# Designing a minibinder against a bacterial FMN reductase-like protein

The target is a bacterial protein containing an NADPH-dependent FMN reductase-like domain, and the binder is a 65-residue helical miniprotein.

Target sequence: MGGPEAGIRILGIVGSLGARSSNLTLLETAASVAPDGIEVLLYTRLGELPYFDPDIDPDDAPPAVRALRQAIAASDAVLIAAPEYGHSLPGVLKNGIDWLIGSGELERKVVAITASVPHSERGRQGLAALRQTLGAVRAVIVSDEPIVRGSTSEATMWNVLRRLVDGVRETRRRSG

Starting binder: NDADEQMIEQFLQRIAESESFSEKTRERIRALLERFRKKRARSGLSAADVREFENEMLRIAADDN

Computed backbone of the complex, before any changes:
Amino acid sequence: MGGPEAGIRILGIVGSLGARSSNLTLLETAASVAPDGIEVLLYTRLGELPYFDPDIDPDDAPPAVRALRQAIAASDAVLIAAPEYGHSLPGVLKNGIDWLIGSGELERKVVAITASVPHSERGRQGLAALRQTLGAVRAVIVSDEPIVRGSTSEATMWNVLRRLVDGVRETRRRSG
Amino acid sequence: NDADEQMIEQFLQRIAESESFSEKTRERIRALLERFRKKRARSGLSAADVREFENEMLRIAADDN
């Protein structure tokens, strides 16, 4: 792996199901505004994960779980965009995170979390719950604000990408 | 550094061309982009300079009306 100037891969996790998700659109914006050298790849397959089962042999995880783990491991940073369900994070996202607690792909990973919202006061309980859940896996969370839909969303997302890039570069400096 | 300068310049250009922003905002961003390029050519940009241009870009975008 190269020094701080090497390319950066960000995995954008769509934290809910549904083809018309505003959070999917938000992550597509992240991919669109990403500058040269920064690649945003989308992960939309949370619905393929079986329910977490602690009795499943860690060395024999289901194929969908292995694919999620591999996607995260191959990334320098993760960006999660998720709606607020029941004042919390979506169940499908929690299930995905449960599969990652023991295997550690998110440990010390640079992570940003966000939610596509109509107004700035919306989504904050869901993001707080998601931040708490990611604390269990010791992710390094560099941004956790919702993004209001509208003309400023591209600039706001660019700032989120900027924080992710800064976090990855800091990680690489400490490792070198 | 050069990577940070390239990121800022690319996004300034994107805002300047984006119909999502008002013409007033696009004009302000074009002026900022000109100042960015001129300063880089005359003396180069310190890390603090790049951050100041970045912060001003974000303020202008946030004030879009």

The site joins two stretches of the target, Ser32 to Asp36 and the mostly helical Ser151 to Arg169, and mixes hydrophobic and charged side chains. Every structure and binding outcome described here is a computational prediction, not a measurement. Each variant is compared with the parent sequence, the best design up to that point.

## F11L+A61Y

Problem: What follows from shrinking the binder's Phe11 in helix 1 while enlarging Ala61 in helix 3?

Solution: Computed binding goes down, and no reliable pose emerges. In the parent sequence, Phe11 rests against target Val33, Glu154, Ala155 and Trp158, while Ala61 grazes target Thr152 and Ala155. Leucine may cover too little surface, or tyrosine may crowd the target helix.

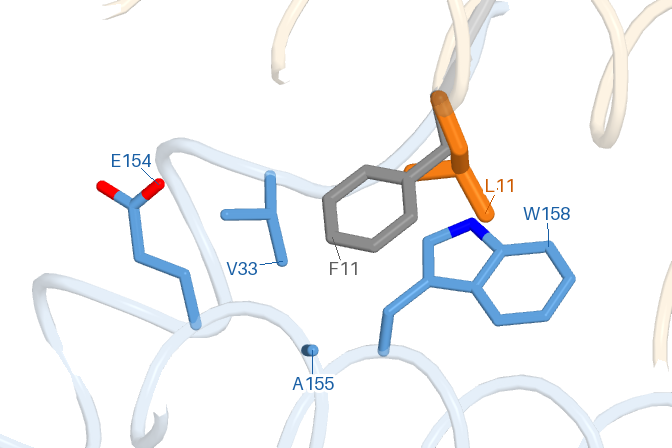
F11L laid onto the parent pose, with the old side chain gray, the new one orange, and target Val33, Glu154, Ala155 and Trp158 blue. The close-ups each come from a single predicted structure, whose polar contacts are dashed; the discussion ignores those that don't recur across predictions.

## R14Y

Problem: How does tyrosine compare with arginine at binder position 14, in helix 1?

Solution: The modelled interface improves greatly, and R14Y is carried forward. Arg14 hydrogen-bonds to target Ser32, touches Val33 and forms a salt bridge with Glu154. Tyr14 gives up Ser32 but lies against Val33 and Glu154, hydrogen-bonding to the latter. A ring with a polar tip plausibly suits this mixed surface. Binder Leu58 also gains contact with target Trp158.

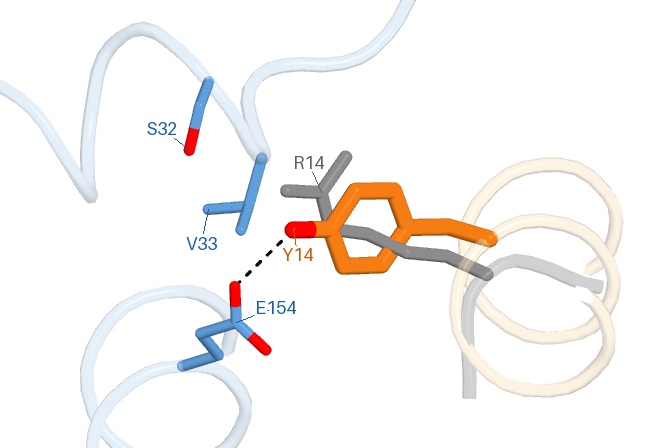
R14Y beside target Ser32, Val33 and Glu154.

## D4H+Q10F+E54R+A62E

Problem: What happens when charges shift along binder helices 1 and 3 and Gln10 becomes aromatic?

Solution: The variant badly underperforms in silico and cannot be placed with confidence. Binder Asp4 ordinarily pairs with target Arg162 and Arg169, and binder Glu54 with Arg162. Both acids disappear, and the new arginine probably adds repulsion. Phenylalanine also cannot replace Gln10's hydrogen bond to the backbone of target Asp36.

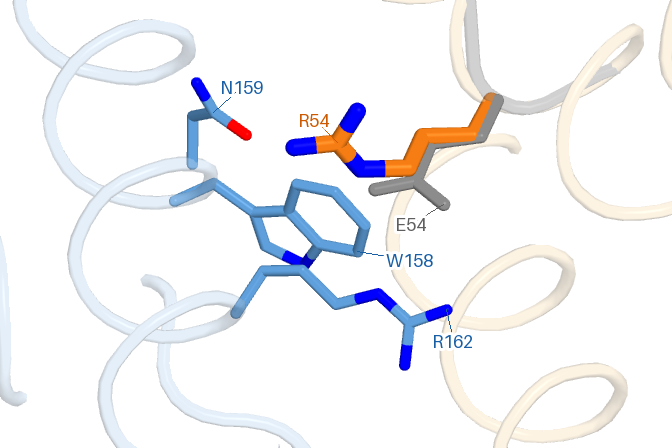
E54R laid onto the parent pose near target Trp158, Asn159 and Arg162.

## M7W+I8M+Y14H+S18K

Problem: How does the binder respond to reshaped helix 1 side chains and a lysine in the following loop?

Solution: It is expected to be a much weaker binder, with no dependable pose. Binder Met7 nestles among target Pro35, Trp158, Leu161, Arg162 and Val165, where tryptophan may be too bulky. Binder Ile8's contact with Trp158 and Tyr14's bond to target Glu154 are also at stake, so the cause is unresolved.

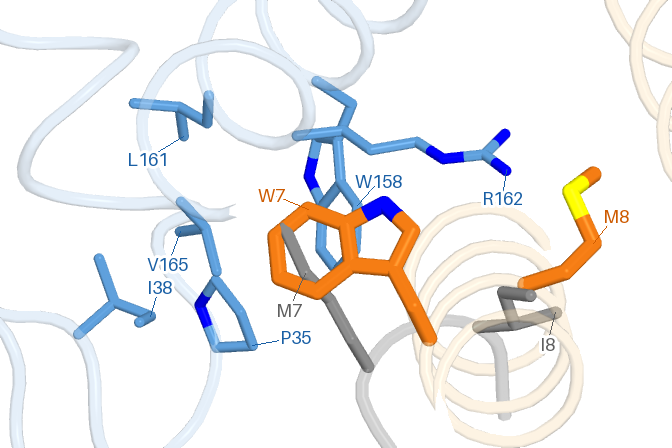
M7W+I8M among target Pro35, Trp158, Leu161, Arg162 and Val165.

## E5A+Y14R+F21Y+D64T

Problem: What if the binder regains Arg14, sheds two acids and takes tyrosine at loop position 21?

Solution: Computed binding goes up, making this the parent sequence. Arg14 recovers its bonds to target Ser32 and Glu154, and Tyr21 hydrogen-bonds to Glu154, which Phe21 only leaned against. Binder Phe11 trades target Val33 for Glu154, while Ala5 and Thr64 make no lasting contact.

Since arginine earlier trails tyrosine, the accompanying changes seem to tip the balance. The new hydroxyl is a plausible contributor, but it is not tested alone.

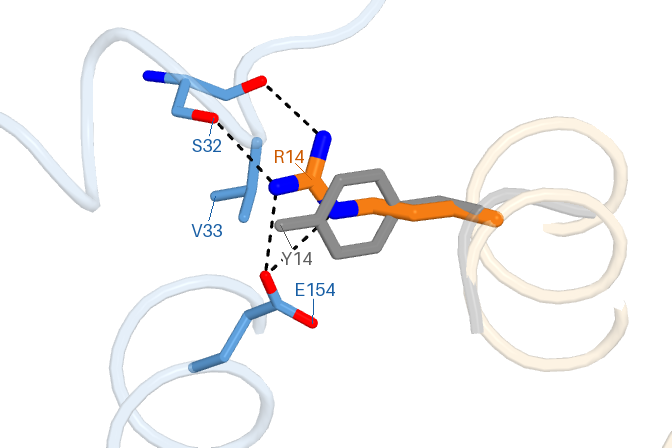
Y14R beside target Ser32, Val33 and Glu154.

## K39Q

Problem: Does removing a positive charge from binder helix 2 matter?

Solution: Computed binding holds about level, so Lys39 stays. Neither lysine nor glutamine steadily touches the target, which probably explains the tolerance. Binder Met7 loses contact with target Leu161 at no evident cost.

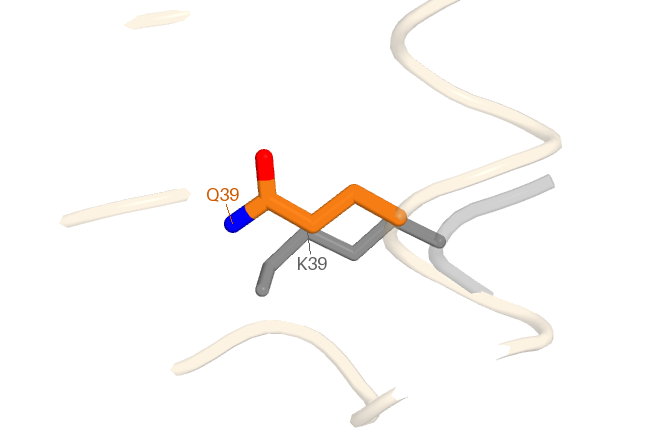
K39Q, with no target residue close enough to draw.

## R14N

Problem: What does a short, neutral amide do at binder position 14?

Solution: The modelled interface deteriorates sharply, leaving the pose uncertain. Asparagine is probably too short to span target Ser32, Val33 and Glu154 as arginine does. Lost charge alone is an unlikely explanation, because neutral tyrosine does well here in an earlier background.

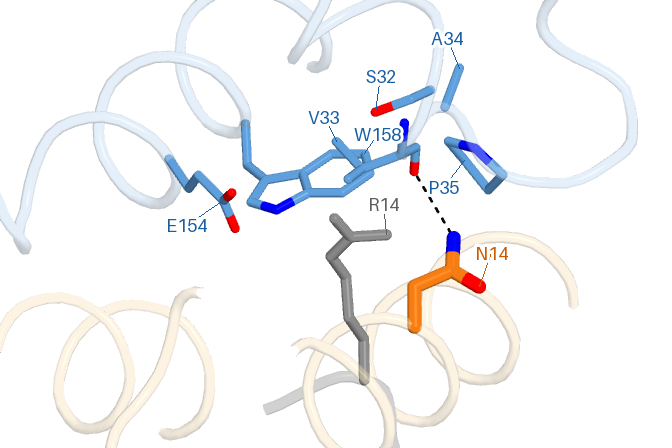
R14N near target Ser32, Val33 and Glu154.

## E23P

Problem: How does a proline at position 23 of binder helix 2 fare?

Solution: The variant performs about the same in silico, and Glu23 is retained. Neither residue engages the target, though binder Met7 slips from target Leu161 and binder Gln10 from target Pro35. Proline often breaks helices but is tolerated near their beginnings, which may apply here.

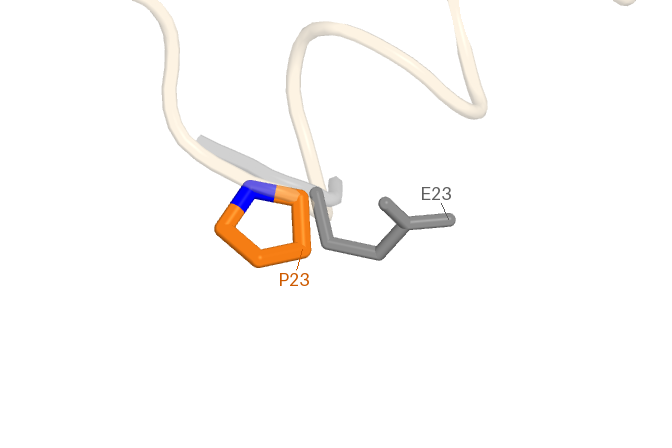
E23P, with no target residue within drawing distance.

## D4N+F11I+L58Y+N65H

Problem: What comes of neutralizing binder Asp4, removing a ring from helix 1, and adding rings to helix 3 and the tail?

Solution: The combination is computed to be highly unfavorable, and its placement is unreliable. Asparagine cannot keep Asp4's salt bridges to target Arg162 and Arg169. Binder Phe11 and Leu58 both contact target Ala155 and Trp158, so branched isoleucine and larger tyrosine may spoil a shared fit.

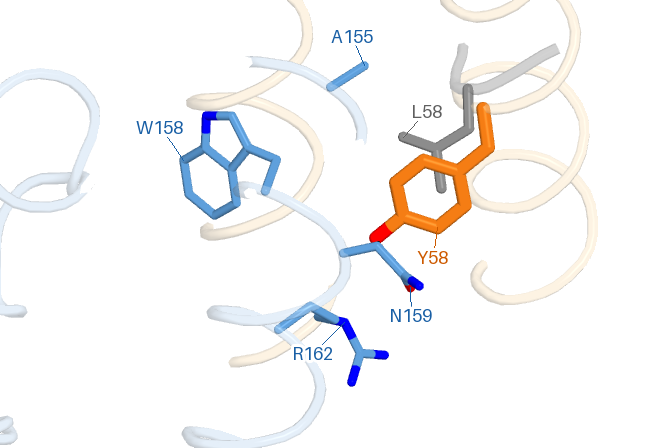
L58Y near target Ala155, Trp158, Asn159 and Arg162.

## M7E+R14Y+Y21L+E23D

Problem: How does binder Tyr14 behave alongside an acid at position 7, leucine at 21 and a shorter acid at 23?

Solution: Computed binding goes down steeply, with no convincing pose. M7E puts a charge where methionine meets a largely hydrophobic target patch, and Y21L removes a hydrogen bond to target Glu154. These are likelier causes than R14Y, which is favorable alone in the starting binder.

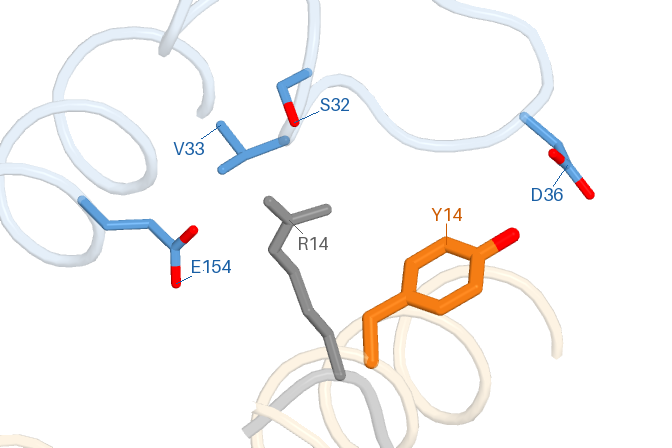
R14Y laid onto the parent pose near target Ser32, Val33, Asp36 and Glu154.

## R14N+N65Q

Problem: What results from pairing binder Asn14 with a longer terminal amide?

Solution: This variant underperforms by a wide margin in silico and lacks a trustworthy pose. Binder Asn65 only brushes target Ser151, whereas Arg14 bonds to target Ser32 and Glu154. R14N alone causes a large drop, so it probably accounts for this one.

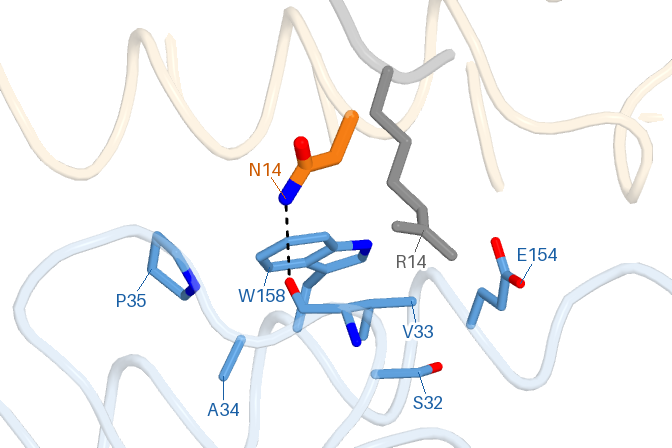
R14N with target Ser32, Val33, Pro35, Glu154 and Trp158.

## M7L+F11H

Problem: How do leucine and histidine serve on neighboring turns of binder helix 1?

Solution: A far weaker binder is expected, and its position is unresolved. Binder Met7 and Phe11 both press against target Trp158. Leucine lacks methionine's flexible reach, and histidine is smaller and more polar than phenylalanine, so either could loosen the packing.

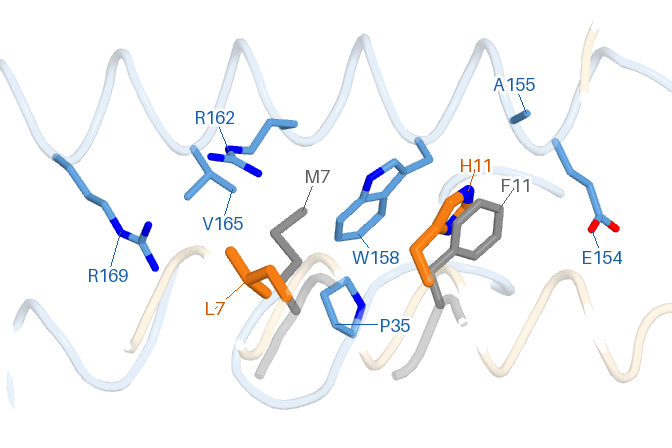
M7L+F11H near target Pro35, Glu154, Ala155, Trp158 and Val165.

## N1A+F11Y+R14K+E54Q

Problem: What is the effect of three conservative changes in the binder's helices, plus alanine at its first position?

Solution: The modelled interface deteriorates severely, and no clear pose remains. Tyr11 may push a hydroxyl into the packing at target Ala155 and Trp158. Lys14 offers less hydrogen-bonding breadth than arginine for target Ser32 and Glu154, and Gln54 cannot form a salt bridge with target Arg162. Their separate costs are unknown.

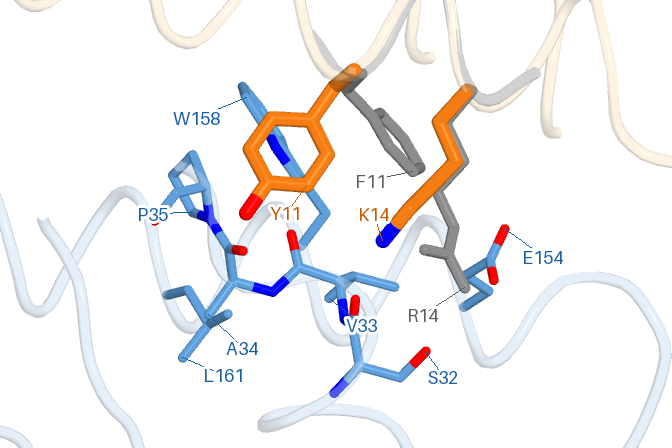
F11Y+R14K laid onto the parent pose near target Ser32, Val33, Glu154 and Trp158.

## I8V+R14L+E54D+N65D

Problem: What if binder positions 8 and 54 shorten, 14 turns hydrophobic and the tail gains an acid?

Solution: Together these changes are computed to be strongly unfavorable, giving no credible pose. Leucine cannot make Arg14's polar bonds to target Ser32 and Glu154. Val8 may also fall short of target Trp158, and Asp54 of target Arg162.

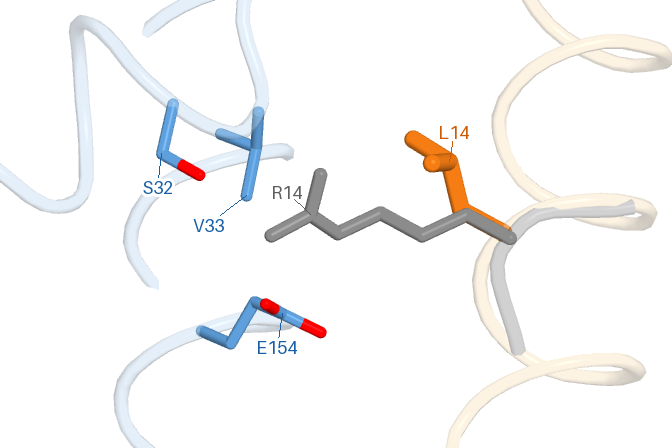
R14L laid onto the parent pose beside target Ser32, Val33 and Glu154.

## S20L+A62L

Problem: What happens when leucines replace binder Ser20, in a loop, and Ala62, in helix 3?

Solution: The variant outperforms the parent sequence in silico and replaces it. Ser20 has no steady partner, but Leu20 rests on target Glu154. Ala62 just skims target Thr152, whereas Leu62 sits against both Thr152 and Ala155. Binder Gln10 loses contact with target Pro35. Added packing at the rim likely helps, though neither leucine can be credited separately.

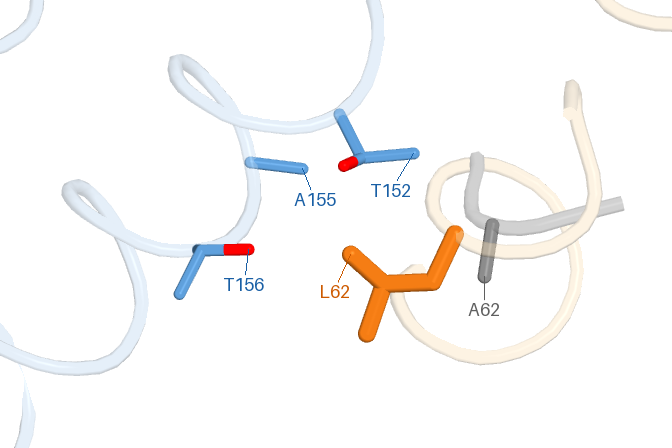
A62L beside target Thr152, Ala155 and Thr156.

## L20K

Problem: How does lysine compare with leucine at binder loop position 20?

Solution: Computed binding is essentially unchanged, and Leu20 stays. Lysine exchanges packing against target Glu154 for a salt bridge with it. The two interactions may be worth about the same here, perhaps because water competes for exposed charges.

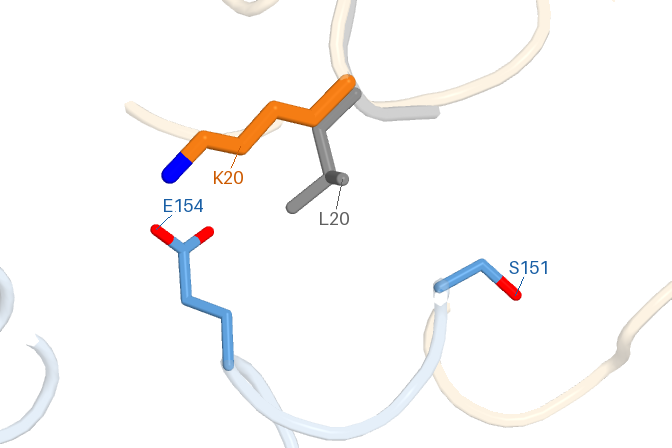
L20K near target Ser151 and Glu154.

## What this target wants from a binder

The best design carries E5A+S20L+F21Y+A62L+D64T. Its interface is confidently predicted, and it is expected to be a much stronger binder than the starting design.

Final binder: NDADAQMIEQFLQRIAESELYSEKTRERIRALLERFRKKRARSGLSAADVREFENEMLRIALDTN

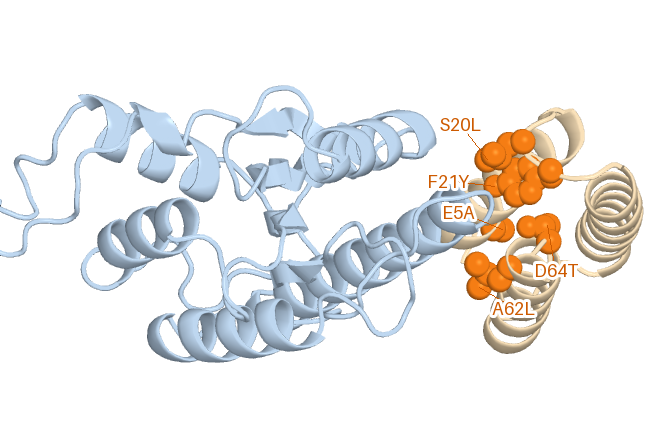
The final complex, with the target pale blue, the binder pale orange and side chains that differ from the start as orange spheres.

The predictions favor a hydrophobic cluster around target Trp158, supplied by binder Met7, Ile8, Phe11, Met57 and Leu58. Beside it, the binder's acidic Asp4 and Glu54 pair with target Arg162, and Asp4 also reaches target Arg169. Binder Gln10 adds hydrogen bonds to target Asp36.

At binder position 14, the models prefer a long side chain that both packs and hydrogen-bonds at target Glu154: arginine or tyrosine, depending on context. Binder Tyr21 and either leucine or lysine at position 20 engage the same glutamate, while binder Leu62 extends the packing to target Thr152 and Ala155.

The clearest change to avoid is asparagine at position 14. Every variant altering binder Asp4, Met7, Phe11 or Glu54 also lowers computed binding, although always alongside other changes. Binder positions 23 and 39, away from the target, accept the replacements tried with no predicted gain.